Side-chain substitutions in an antibody against lymphocyte antigen 75

The target was a C-type lectin domain of human lymphocyte antigen 75: QFGSCYQFNTQTALSWKEAYVSCQNQGADLLSINSAAELTYLKEKEGIAKIFWIGLNQLYSARGWEWSDHKPLNFLNWDPDRPSAPTIGGSSCARMDAESGLWQSFSCEAQLPYVCR

The starting binder was an antibody Fv: VH: EVQLLESGGGLVQPGGSLRLSCAASGFTVKDYAMSWVRQAPGKGLEWVSSIDAYEGSTYYADSVKGRFTISRDNSKNTLYLQMNSLRAEDTAVYYCARSTPEIDGYLNALEVWGQGTTVTVSS VL: QAVLTQPASLSASPGASASLTCTLRSGISVGRRRIYWYQQKPGSPPQYLLRYLSDSAKQQGSGVPSRFSGSKDASANAGILLISGLQSEDEADYYCMIIQNNLGVFGGGTKLTVL

Structure prediction before any mutation:
Amino acid sequence: QFGSCYQFNTQTALSWKEAYVSCQNQGADLLSINSAAELTYLKEKEGIAKIFWIGLNQLYSARGWEWSDHKPLNFLNWDPDRPSAPTIGGSSCARMDAESGLWQSFSCEAQLPYVCR
Amino acid sequence: EVQLLESGGGLVQPGGSLRLSCAASGFTVKDYAMSWVRQAPGKGLEWVSSIDAYEGSTYYADSVKGRFTISRDNSKNTLYLQMNSLRAEDTAVYYCARSTPEIDGYLNALEVWGQGTTVTVSS
Amino acid sequence: QAVLTQPASLSASPGASASLTCTLRSGISVGRRRIYWYQQKPGSPPQYLLRYLSDSAKQQGSGVPSRFSGSKDASANAGILLISGLQSEDEADYYCMIIQNNLGVFGGGTKLTVL
């Protein structure tokens, strides 16, 4: 739906960069979420991991937050309950809680399930 | 059985120090976000401090920041609250609480509570 | 100004419903915020009741009867705890809580009397 095929990688946990490479090797990108309608679709999808990497990252701090597929960052859904992105020990990447649909910044080295598109 | 048992409360003079302990059983403390919540006599609940699961980042209410330190000893499965420069307004029952088991390890619903330990700060 | 405001007391009859409000101060929107609810009976520690973000993202506490439910009133900027089919055992103090940037914040509490 939304003109793309989604791949839900629930059985494998990778660092953000490893997940990025995995999606690229399959001719896809780490998920970008570009509308509220797309967010709603993902929240309602059965079989999706409870928490997973999305393509939003701040690997290059001079460029700020950006999608790894380079689509415009026009839609944001950060979780206000959670702390600001940690800067100690490396770059920040974003993960999504499937139940809430809210995004959290997190250490890019953490190993999580991921979604390609 | 999941339980939390606070101890270390007592009478202390203003400016004094006290360390509260919370012995946990039935789960591993470092796997959960843990909190201290206090309740002054006849008053409501006030969140005091929390420590995240695993990496153990710490957070404090403005009213206690710089004076209180939350910590845990994973070998003893125990949470602590070191309270320094105590004031009369710190008089309260102090509860230890564990967040719901969530994968993100952050503060969430305070699902399990201890019975509390009383701290009285008085001349 | 308090971050969360709750009425100090509320009374309702057995079998009726009680609607407890938790109003967020101006500048803090109830939207996209989880509202947590706790019950406290005299002489006891608080007990977790439920959290509510939306109808699709909510959680009932373990053993908490389904007659306790959460909702929001966006026009009032408030979280709502609904207790239906009131029983005498529901007489207690009720606290709401939010989390902001991983810091907890409680409301002042509402004493519910069941008469």

Numbering runs sequentially along each chain, and residues without a chain label are the target's. All structures and effects were computed, so each verdict reflects a prediction rather than an experiment.

The site combined an acidic patch (D79, D81, D97, E99), the basic loop residue R82, and hydrophobic strand residues I51 and F106. Initially, light-chain R34 and light-chain R51 paired with the acids, heavy-chain D104 paired with R82, and heavy-chain Y106 lay against R82, P83 and F106.

The first variant, heavy-chain V29I+N108D with light-chain N102D, underperformed the starting baseline in silico. Light-chain D102 traded a backbone hydrogen bond with D81 for a salt bridge to R82, while heavy-chain D104 lost its own, suggesting that the acids competed. Neither new heavy-chain residue made steady target contact.

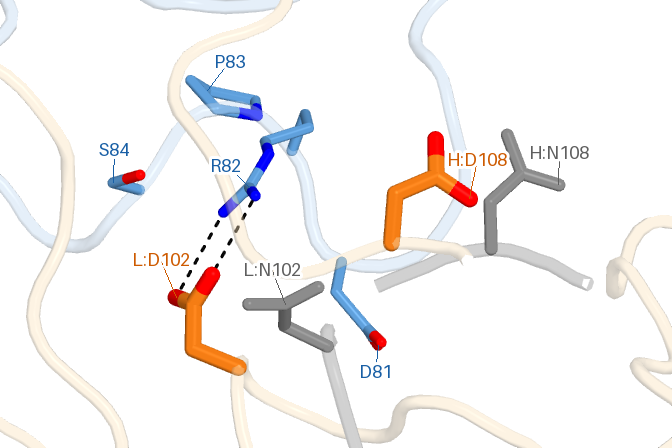
Light-chain N102D and heavy-chain N108D are shown with target D81, R82, P83 and S84, with old side chains gray, new ones orange and target residues blue. Only one of the repeated predictions is pictured each time, with dashes for its possible hydrogen bonds; the text follows the consensus of the predictions, so the two can differ.

Predicted affinity was far lower for heavy-chain Y106D with light-chain A57N+N101T. The complex could not be modelled reliably, leaving no new contacts to interpret. Losing the tyrosine ring against R82, P83 and F106 was a plausible cause, but was not isolated.

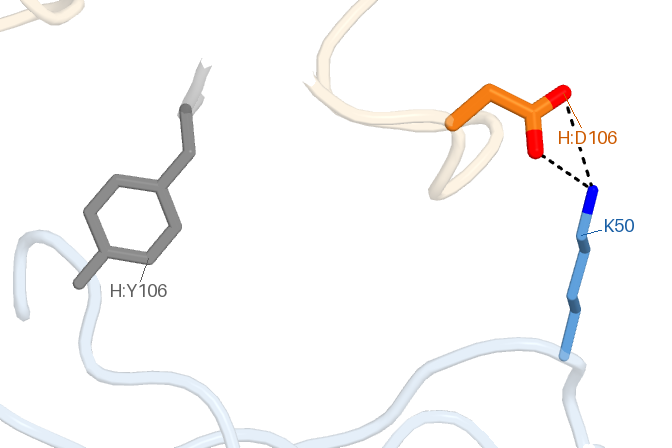
Heavy-chain Y106D is shown with target K50, the old binder overlaid on the new pose.

Heavy-chain S57R+D104I with light-chain G31D+Q100L was expected to reduce affinity. The new arginine reached P86 and G90, and the isoleucine's backbone hydrogen-bonded to R95, while the light-chain substitutions added no real contact. R82 was left without a salt bridge, which may have outweighed the gains.

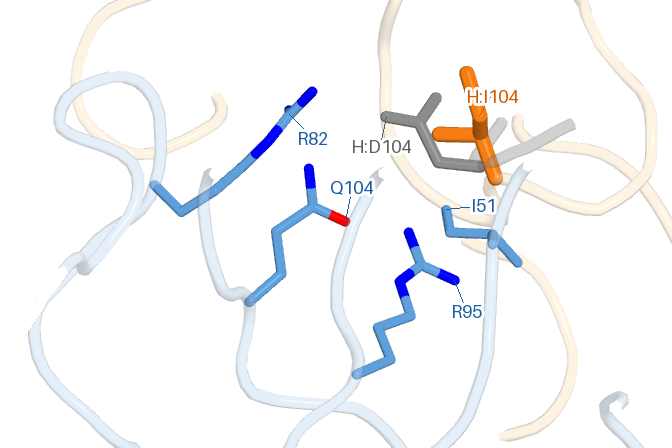
Heavy-chain D104I is shown with target I51, R82, R95 and Q104.

Heavy-chain S57R+D104I with light-chain N102D slightly outperformed the start in silico and became the baseline. Heavy-chain I104 again bonded to R95, and heavy-chain R57 hydrogen-bonded to the A85 backbone. This time light-chain D102 took over the R82 salt bridge. One acidic partner seemed to suit R82 better than two or none, although those earlier variants carried other substitutions too.

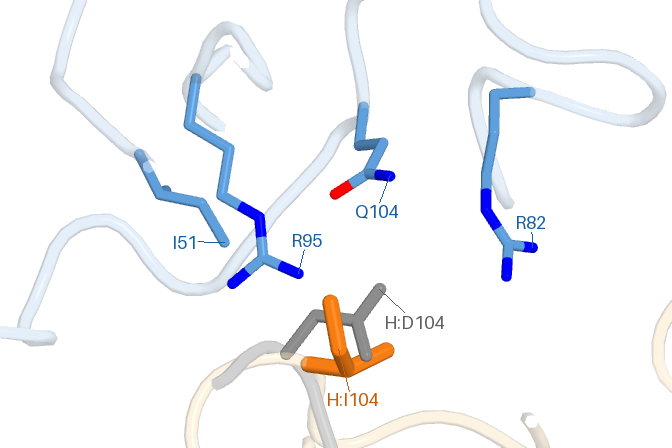
Heavy-chain D104I appears alongside target I51, R82, R95 and Q104.

Heavy-chain Y54F+R57S with light-chain L53Y left predicted affinity essentially unchanged and was not kept. The phenylalanine retained the tyrosine's contact with F106 but not S107, and the serine gave up the A85 bond. Light-chain Y53 packed more fully against S100 and L102, perhaps offsetting those losses.

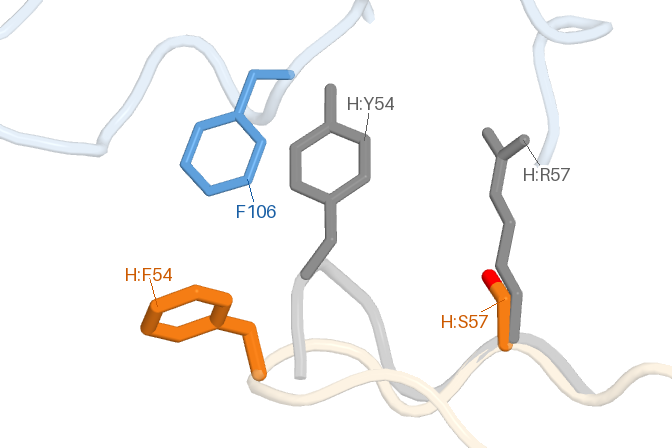
Heavy-chain Y54F+R57S is shown with target F106, the old binder overlaid on the new pose.

Heavy-chain I103L+N108D with light-chain Q100L+L103R was expected to enhance affinity, and all four substitutions were carried forward. Their own contacts did not explain why: heavy-chain L103 only grazed the target where isoleucine had packed against I51 and L112, and the others made little or no contact. Nearby, heavy-chain I104 settled onto I51 and heavy-chain Y106 onto R95, so the loop may have seated better.

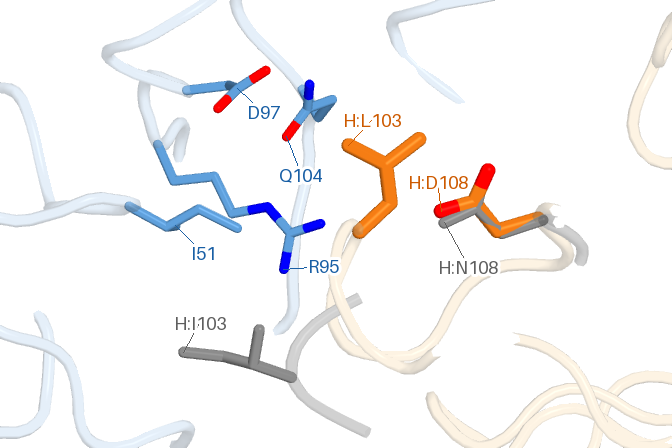
Heavy-chain I103L+N108D is shown with target I51, R95, D97 and Q104, the old binder overlaid on the new pose.

With heavy-chain V29I and light-chain G31D+L53I, predicted affinity was slightly higher, making this the baseline. Light-chain D31 brushed P80, light-chain I53 skimmed S100, and heavy-chain I29 had no steady contact. Light-chain R32 gained packing against L102 while heavy-chain R57 lost its A85 bond, leaving no clear cause for the small gain.

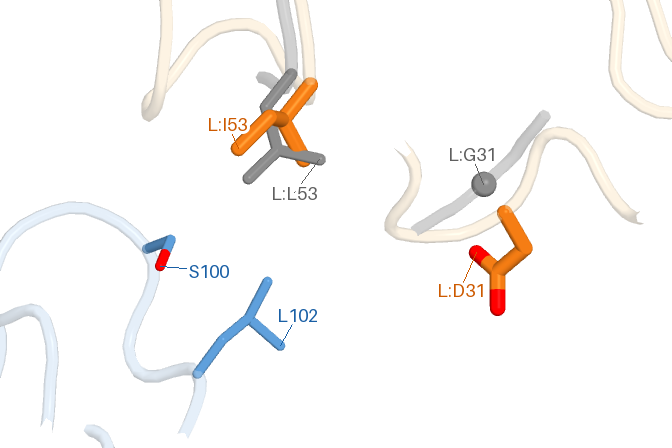
Light-chain G31D+L53I is shown with target S100 and L102.

Heavy-chain Y54V+R57T with light-chain D102N greatly underperformed in silico. The valine touched F106 but no longer S107, the threonine lost the arginine's contact with T87, and the R82 salt bridge became a hydrogen bond. Since an earlier variant had tolerated serine at heavy-chain 57, the lost ring or lost negative charge seemed the likelier cause.

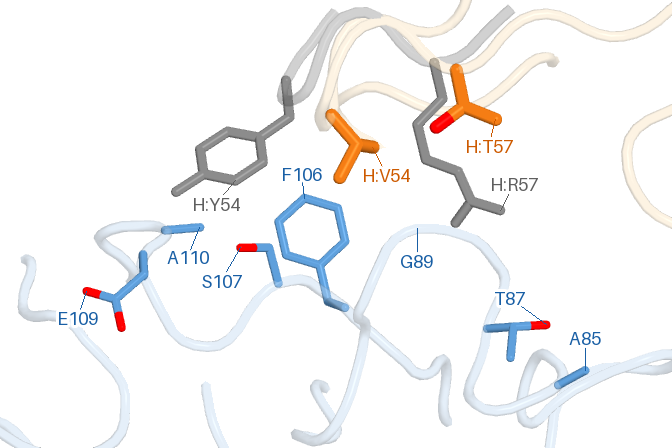
Heavy-chain Y54V+R57T is shown with target residues including T87, G89, F106 and S107.

Pairing heavy-chain Y54V+R57T with light-chain D102Y gave far lower predicted affinity than the baseline. The new tyrosine spread along the loop from D81 to S84, packing and hydrogen-bonding, but could not neutralize R82. Heavy-chain Y106 also lost its packing against R82 and R95. The added loop contacts apparently could not cover the combined losses.

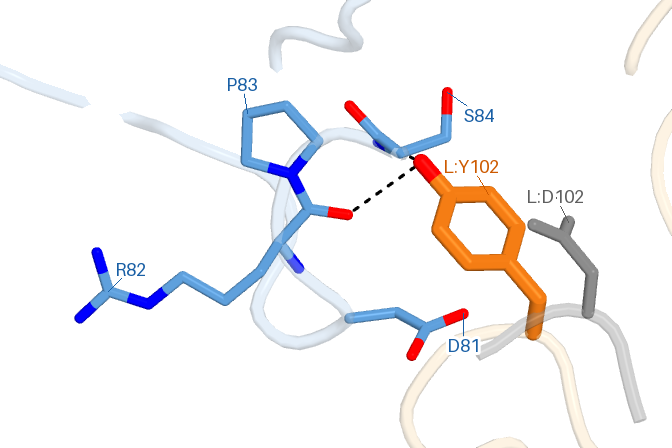
Light-chain D102Y is shown with target D81, R82, P83 and S84.

Light-chain R34N+R51K+L100Y was expected to reduce affinity sharply. The arginines' salt bridges to D79, D97 and E99 vanished and the binder shifted, while the tyrosine, like the leucine, hardly reached D81. Lysine kept the charge but not the E99 contact, suggesting that arginine's reach and broad guanidinium group mattered.

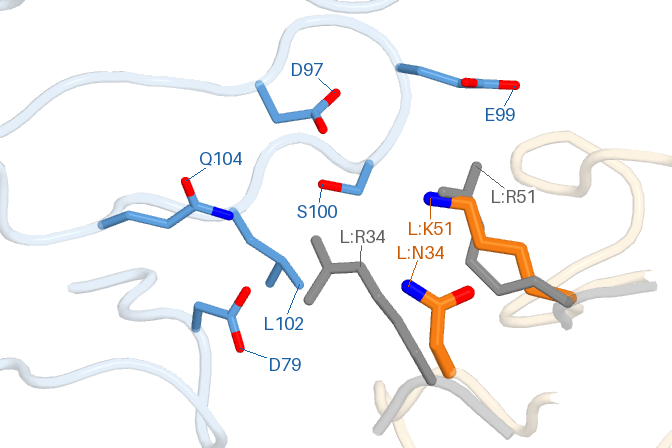
Light-chain R34N+R51K is shown with target residues including D79, D97 and E99.

For heavy-chain R57T+L103I+E111D with light-chain R103E, predicted affinity was much lower. The isoleucine regained I51, but the threonine lost T87, heavy-chain Y54 left F106 and S107, and heavy-chain Y106 stopped packing against R82. Neither heavy-chain 111 nor light-chain 103 steadily touched the target before or after, so any effect of theirs was presumably indirect.

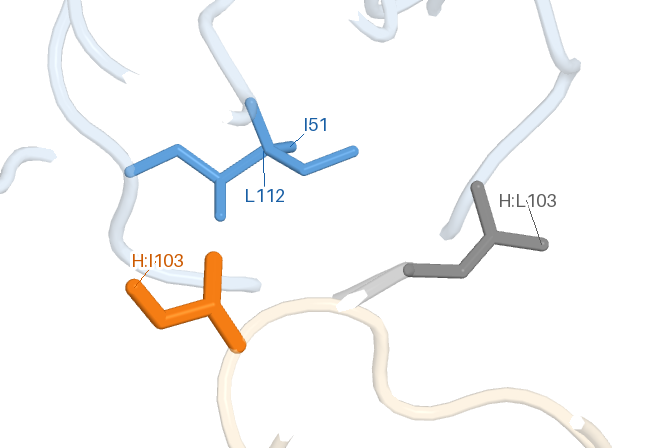
Heavy-chain L103I is shown with target I51 and L112, the old binder overlaid on the new pose.

Heavy-chain I104Q with light-chain I99N+L100R+N101K underperformed in silico. All four positions kept their contacts, including the glutamine's with I51 and R95, so these offered no explanation. A polar amide may have suited I51 less well than isoleucine did. Elsewhere, heavy-chain Y54 lost its packing with F106, as did heavy-chain Y106 with R95.

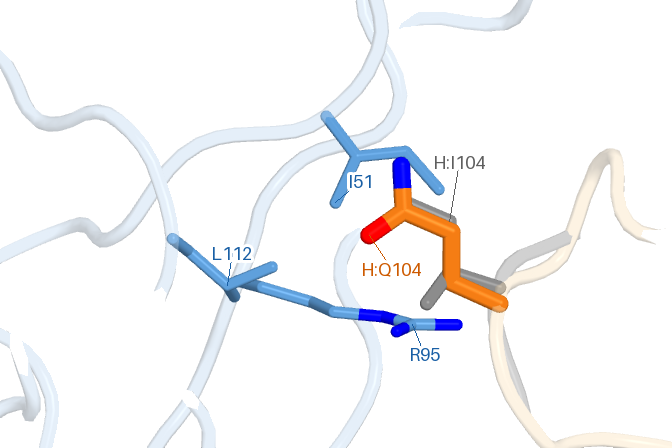
Heavy-chain I104Q is shown with target I51, R95 and L112.

Heavy-chain S99D+L103Y with light-chain I99L was expected to reduce affinity. The tyrosine engaged more than the leucine had, resting against K50 and bonding to R95 through its backbone, while the other two positions stayed peripheral. The contacts did not account for the decline.

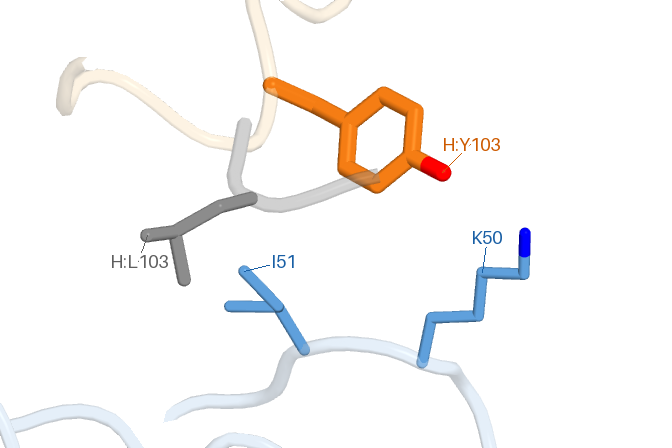
Heavy-chain L103Y is shown with target K50 and I51, the old binder overlaid on the new pose.

Heavy-chain Y54V+E55D+I104G with light-chain D102Y underperformed by a wide margin in silico. The valine lost S107, the shorter acid lost a hydrogen bond to T87, and the glycine gave up both I51 packing and the R95 bond. The tyrosine again exchanged the R82 salt bridge for loop contacts. Any of these could have contributed.

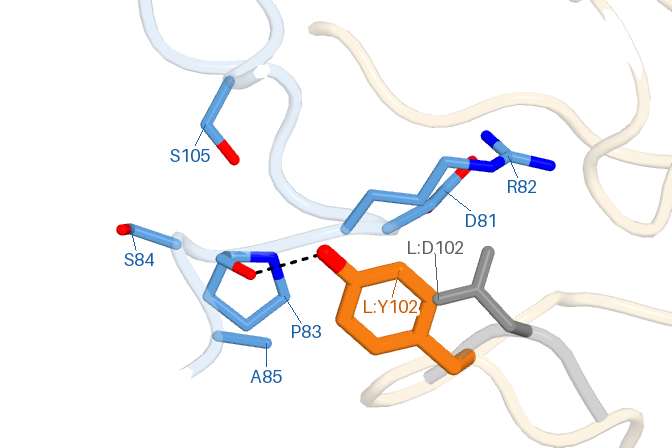
Light-chain D102Y is shown with target D81 through A85 and S105.

The best design carried heavy-chain V29I+S57R+I103L+D104I+N108D and light-chain G31D+L53I+Q100L+N102D+L103R, and its predicted affinity was far higher than the start's: VH: EVQLLESGGGLVQPGGSLRLSCAASGFTIKDYAMSWVRQAPGKGLEWVSSIDAYEGRTYYADSVKGRFTISRDNSKNTLYLQMNSLRAEDTAVYYCARSTPELIGYLDALEVWGQGTTVTVSS VL: QAVLTQPASLSASPGASASLTCTLRSGISVDRRRIYWYQQKPGSPPQYLLRYISDSAKQQGSGVPSRFSGSKDASANAGILLISGLQSEDEADYYCMIILNDRGVFGGGTKLTVL

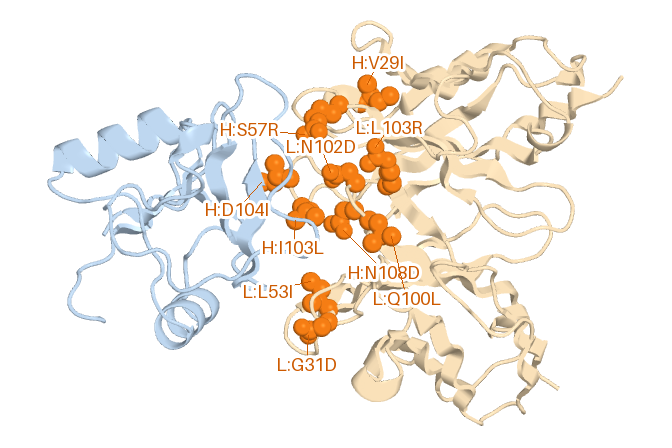
The final complex is shown with the target pale blue, the binder pale orange and side chains that differ from the start as orange spheres.

Overall, the predictions favored matched charges on the light chain: arginine at light-chain 34 for D79 and D97, arginine at light-chain 51 for E99, and aspartate at light-chain 102 as the sole acidic partner of R82. In the final model, light-chain R33 also paired with D81, and heavy-chain E102 with K50. On the hydrophobic side, they favored an aromatic ring at heavy-chain 54 against F106, isoleucine at heavy-chain 104 against I51 with leucine just before it, and tyrosine at heavy-chain 106 across R82, R95 and F106. They argued against shrinking those rings, replacing the arginines at light-chain 34 and 51, or leaving R82 unpaired, even in exchange for more contacts. Because substitutions always came in groups, each preference remained an inference.